The binder, a nanobody, covers a largely helical patch and nearby loops on a hemerythrin-like domain-containing protein from Frankiaceae. All structures and outcomes here are computed predictions, not measurements.

Target: MTDDGLARLVGPVHRDAVRLAAWAGESAPGADPRQIHRAGDAAVAAMCAHLATMGYVVYPEVSRLLPGAEERITRLLAGAREMMMIMRGIQQYAQGDTNPPGAEVTELRRELAAAISDHSRAEEELLREFDQASTPEQRRLIAAEYERTLPRAPSRPHPHLLRFRGPLGGRPRYRMMARFDYLLDTMDGRVIPWAKVREPGEVGPWGTWLLGRPPQATTTGSAPGPDVSQPVTTAARPRG

Starting nanobody: EVQLVESGGGLVQAGGSLRLSCVASGIPIGSLFLAWYRQPPGNERDWVATILVDHTIYADSVKGRFTVSRDNAKNTLYLQMNSLEPEDTATYYCWDFDNKIWGQGTLVTVSS

Numbering runs sequentially along each chain and follows no antibody scheme. At the start, binder Phe33, Trp47, Thr50, Ile57 and Phe97 gather around target Trp23, while the binder's CDR2 loop also reaches target Asp16, Leu20, Trp194 and Lys196. Each step is made on the working design, the best so far, and compared with it.

## Step 1: S31D and W95G

Binder Ser31, in CDR1, grazes target Arg19, while Trp95, in CDR3, has no lasting contact. With S31D and W95G, the predicted association with the target seems to deteriorate. No reliable pose emerges, and neither replacement is kept. Trading tryptophan for flexible glycine may remove support for CDR3, though the two effects cannot be separated.

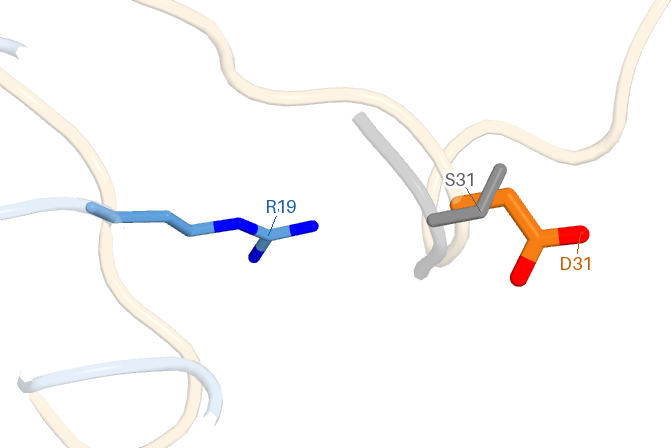
S31D near target Arg19, with the old side chain gray, the new one orange and the target blue. These views use one predicted model apiece and draw its polar contacts as dashes; some don't hold up in repeat predictions, and the text doesn't count them.

## Step 2: F33W and Y58P

Binder Phe33, in CDR1, rests against target Arg19 and Trp23, while Tyr58, in CDR2, makes no steady contact. With F33W and Y58P in place, the nanobody is predicted to bind worse. Its placement is uncertain, and both are dropped. The larger ring may crowd the site, or proline may distort the CDR2 backbone.

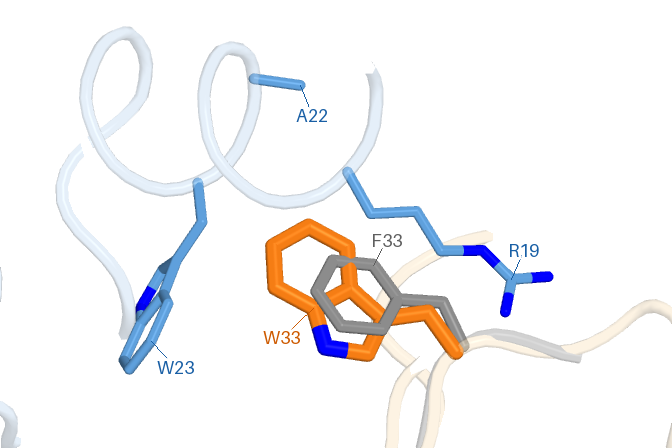
F33W laid onto the earlier pose, beside target Arg19, Ala22 and Trp23.

## Step 3: L32I and F33T

In CDR1, binder Leu32 only brushes target Arg19, while Phe33 meets both Arg19 and Trp23. If L32I and F33T are introduced, the target is expected to find the nanobody a far looser partner. The new contacts cannot be trusted, and the pair is discarded. Small, polar threonine probably cannot cover the surface that the phenyl ring does.

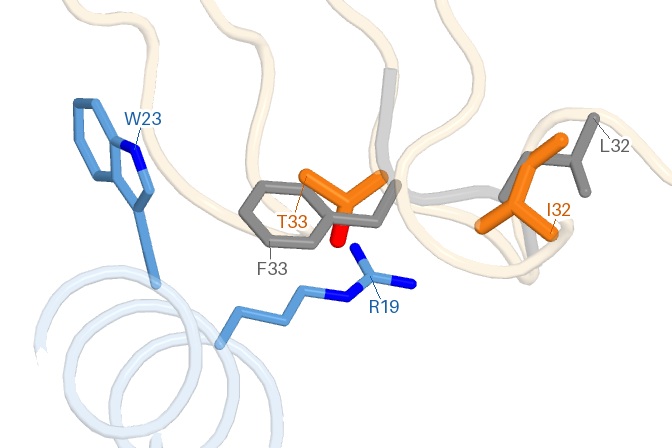
F33T and L32I overlaid on the earlier pose, with target Arg19 and Trp23.

## Step 4: I57R

Binder Ile57, in CDR2, lies against target Trp23 and Trp194. With I57R, the modelled association deteriorates sharply. No dependable pose results, so isoleucine stays. A likely cause is the cost of fitting a long, charged side chain into a hydrophobic contact.

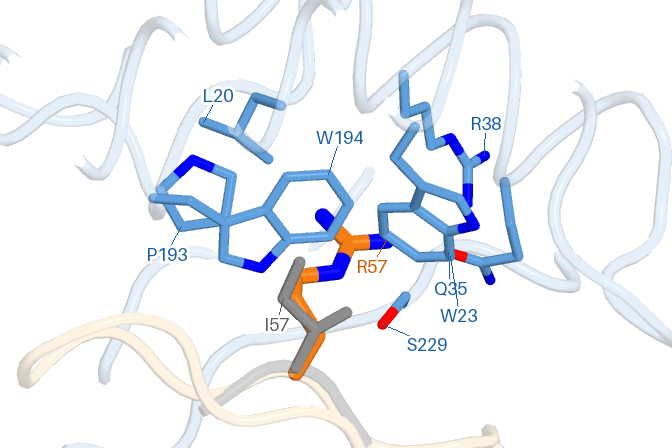
I57R laid onto the earlier pose, among target Leu20, Trp23, Arg38 and Trp194.

## Step 5: L32V and F33Y

L32V shortens the binder residue that skims target Arg19, and F33Y adds a hydroxyl to the ring touching target Arg19 and Trp23. With both in place, predicted binding is far worse. The variant has no convincing pose and is set aside. The hydroxyl may lack room or a hydrogen-bond partner, or valine may support CDR1 less well.

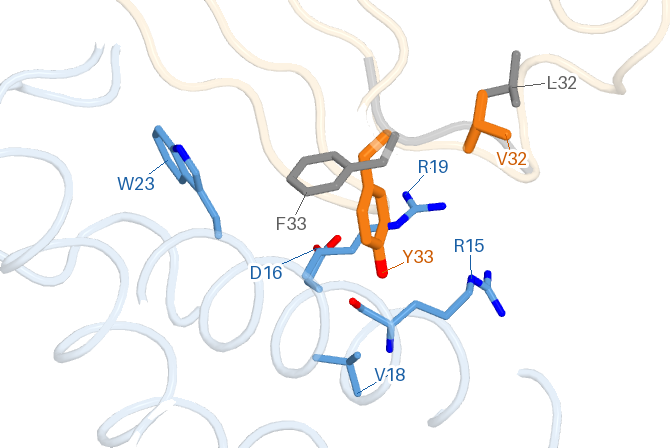
F33Y and L32V superposed on the earlier pose, near target Asp16, Arg19 and Trp23.

## Step 6: H55F

Binder His55, in CDR2, leans on target Trp194 and Lys196. If H55F is built in, the nanobody is expected to be a looser partner. The starting sequence remains the working design, and without a trustworthy pose the contacts do not explain the loss.

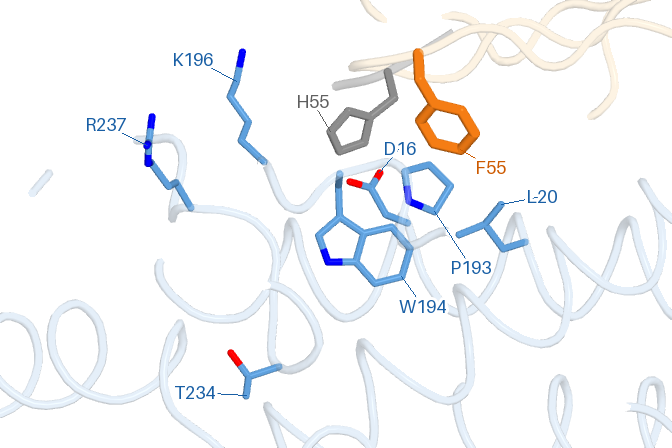
H55F with target Asp16, Leu20, Pro193, Trp194 and Lys196.

## Step 7: I57L

I57L moves the branch point of binder Ile57, which touches target Trp23 and Trp194. With this replacement, the computed association seems to improve, and it enters the working design.

The pose shifts, and Leu57 meets target Trp23 and Pro193. Binder Tyr37 and Trp102 now reach target Gly30 and Pro29, respectively, while binder Asp54 loses its salt bridge to target Lys196. Unlike arginine, leucine keeps the position hydrophobic, and its shape may let the nanobody settle toward this target loop.

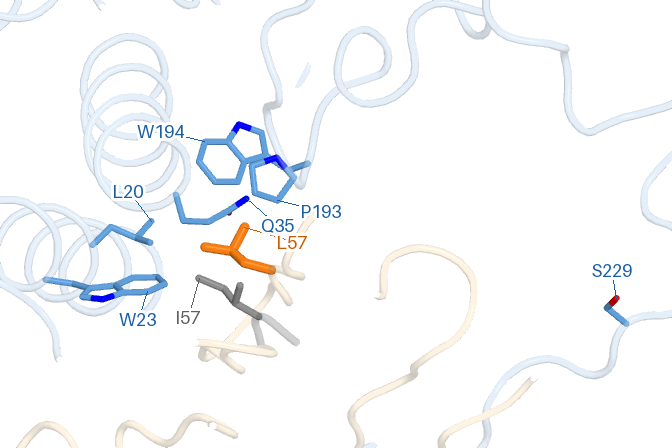
I57L among target Leu20, Trp23, Gln35, Pro193 and Trp194.

## Step 8: F33K and H55I

In the working design, binder Phe33 contacts target Arg19, and binder His55 contacts target Trp194. With F33K and H55I in place, the nanobody is predicted to bind far worse. No clear pose is found, and neither is retained. Lysine would put positive charge beside Arg19, a plausible penalty, though losing the histidine ring may also matter.

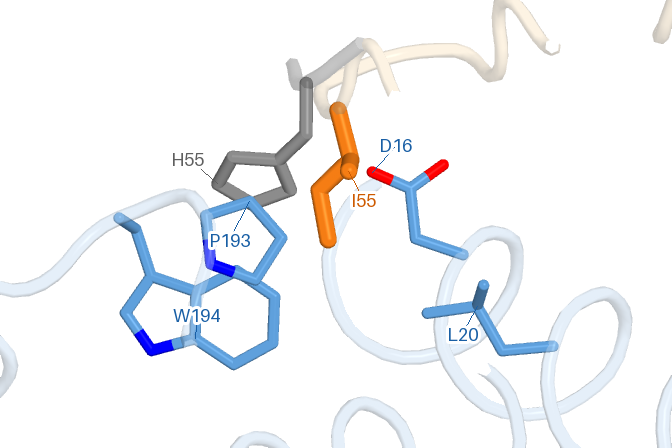
H55I laid onto the earlier pose, with target Asp16, Leu20, Pro193 and Trp194.

## Step 9: V53R and H55F

Binder Val53, in CDR2, touches target Pro12 and Asp16, with a backbone hydrogen bond to the latter. Binder His55 sits against target Trp194. If V53R and H55F are introduced, the target is expected to find a tighter partner, and both are carried forward.

The pose is different. Arg53 forms a salt bridge with target Asp16, and Phe55 nestles among target Leu20, Ala39, Ala42, Val191 and Pro193, nonpolar surroundings suited to a phenyl ring. Since H55F alone fares worse in step 6, any benefit from it probably depends on Arg53, Leu57 or the new pose.

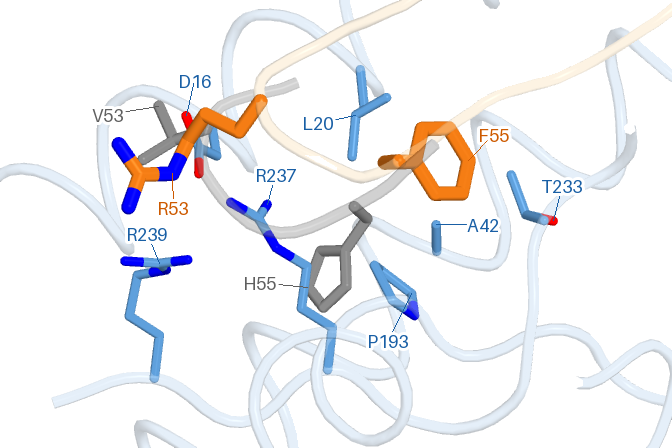
H55F and V53R with target Asp16, Leu20, Ala42 and Pro193.

## Step 10: T56I and F97I

Binder Thr56, in CDR2, has no consistent contact, while Phe97, in CDR3, lies across target Ala22, Trp23 and Glu26. With T56I and F97I, the predicted association seems to improve, and both join the working design.

In a shifted pose, Ile56 just grazes target Val228, Ile97 stays on target Trp23, and binder Thr50 regains contact with that tryptophan. The smaller side chain at 97 may allow a closer fit around it, but neither replacement is tested alone.

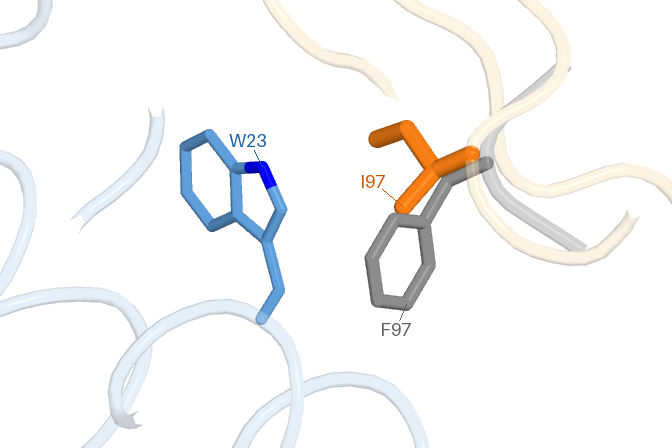
F97I beside target Trp23, with the old binder laid onto the new pose.

## Step 11: L52G

Binder Leu52, in CDR2, spans target Asp16, Arg19 and Leu20. With L52G in place, computed binding is far worse, so leucine stays.

Gly52 scarcely reaches Asp16, and the pose moves. Binder Arg53 loses its salt bridge, and binder Phe55 parts from target Ala39 and Ala42. New backbone hydrogen bonds to Asp16 and a contact with target Pro12 do not compensate. Leucine's bulk appears both to cover the helix and to position its neighbours.

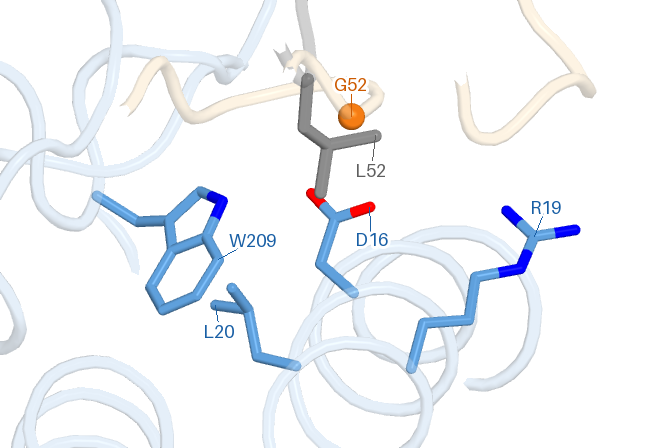
L52G with target Asp16, Arg19, Leu20 and Trp209.

## Step 12: L52N and R53T

Binder Leu52 covers target Asp16, Arg19 and Leu20, while binder Arg53 pairs with Asp16 and touches target Trp209. If L52N and R53T are built in, the nanobody is expected to be a much looser partner. It has no reliable pose, and both are dropped. Polar asparagine probably substitutes poorly for leucine against the helix, and threonine cannot form the salt bridge.

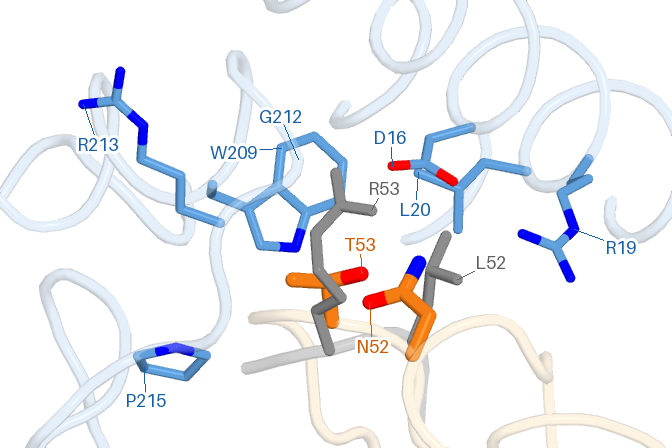
R53T and L52N overlaid on the earlier pose, near target Asp16, Arg19, Leu20 and Trp209.

## Step 13: R53W

R53W changes only binder Arg53, which bridges to target Asp16 and rests on target Trp209. With this replacement, the modelled association deteriorates greatly. The placement becomes uncertain, and arginine is retained. Losing the charge pair is a likely cause, and since earlier designs hold a pose with valine here, tryptophan's bulk may add to it.

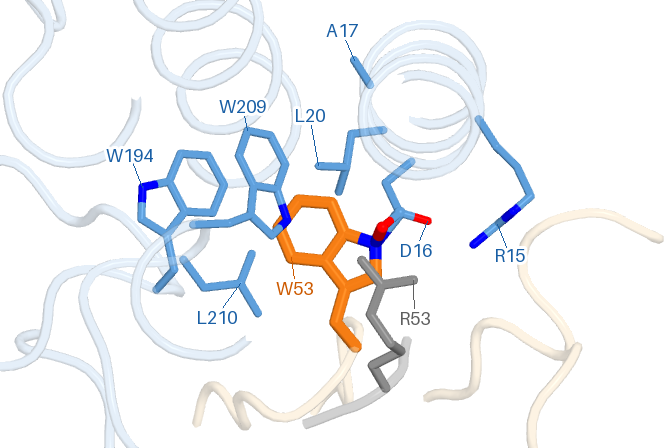
R53W among target Arg15, Asp16, Leu20, Trp194 and Trp209.

## Step 14: S31E and A59R

Binder Ser31 makes a backbone hydrogen bond to target Arg19, while Ala59, in CDR2, has no stable contact. With S31E and A59R in place, the nanobody is predicted to bind better, and both are kept.

Glu31 preserves the backbone bond, and Arg59 lightly brushes target Gly30 and Asp32. As the pose shifts, binder Asp60 gains hydrogen bonds to target Asp32 and Gln35, although binder Arg53 nears the like charge of target Arg19. The gain may come from those new bonds, or from glutamate suiting an arginine-bearing helix, but neither replacement can be credited alone.

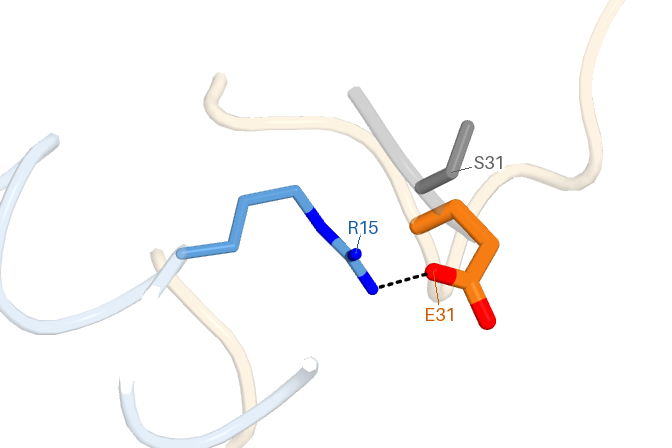
S31E with target Arg15.

## The final design

Step 14 gives the best design overall, predicted to bind far better than the start and with a confidently modelled interface. It carries S31E, V53R, H55F, T56I, I57L, A59R and F97I.

Final nanobody: EVQLVESGGGLVQAGGSLRLSCVASGIPIGELFLAWYRQPPGNERDWVATILRDFILYRDSVKGRFTVSRDNAKNTLYLQMNSLEPEDTATYYCWDIDNKIWGQGTLVTVSS

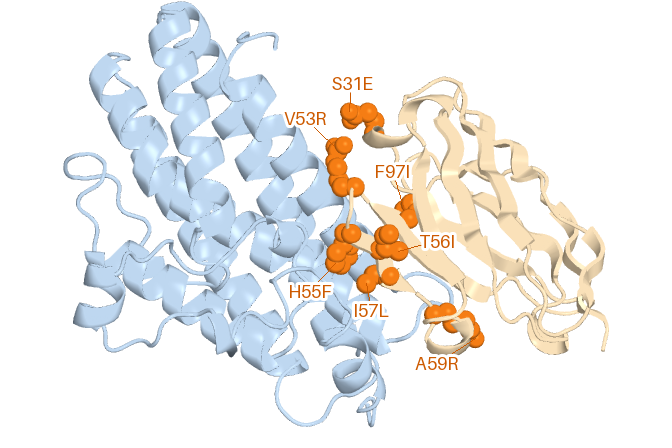
The whole final complex, with the target pale blue, the binder pale orange and side chains that differ from the start as orange spheres.

## What this target wants

The predictions favor a hydrophobic core over target Leu20 and Trp23. Binder Phe33, Trp47, Thr50, Leu57 and Ile97 surround the tryptophan, with leucine preferred to isoleucine at 57. Binder Leu52 supplies nonpolar bulk against the helix, and Phe55 reaches target Leu20, Ala39, Ala42 and Pro193, though that ring is favored only alongside Arg53 and Leu57.

Around this core, they favor complementary charges. Binder Arg53 pairs with target Asp16, and the unedited binder residues Asp60, Asp98 and Lys100 pair with target Arg34, Arg19 and Glu26, respectively.

The clearest things to avoid in the binder, each tested alone, are arginine at 57, glycine at 52 and tryptophan at 53. Every variant replacing Phe33 also fares worse, always with a second replacement present, so the predictions cautiously favor keeping that phenyl ring.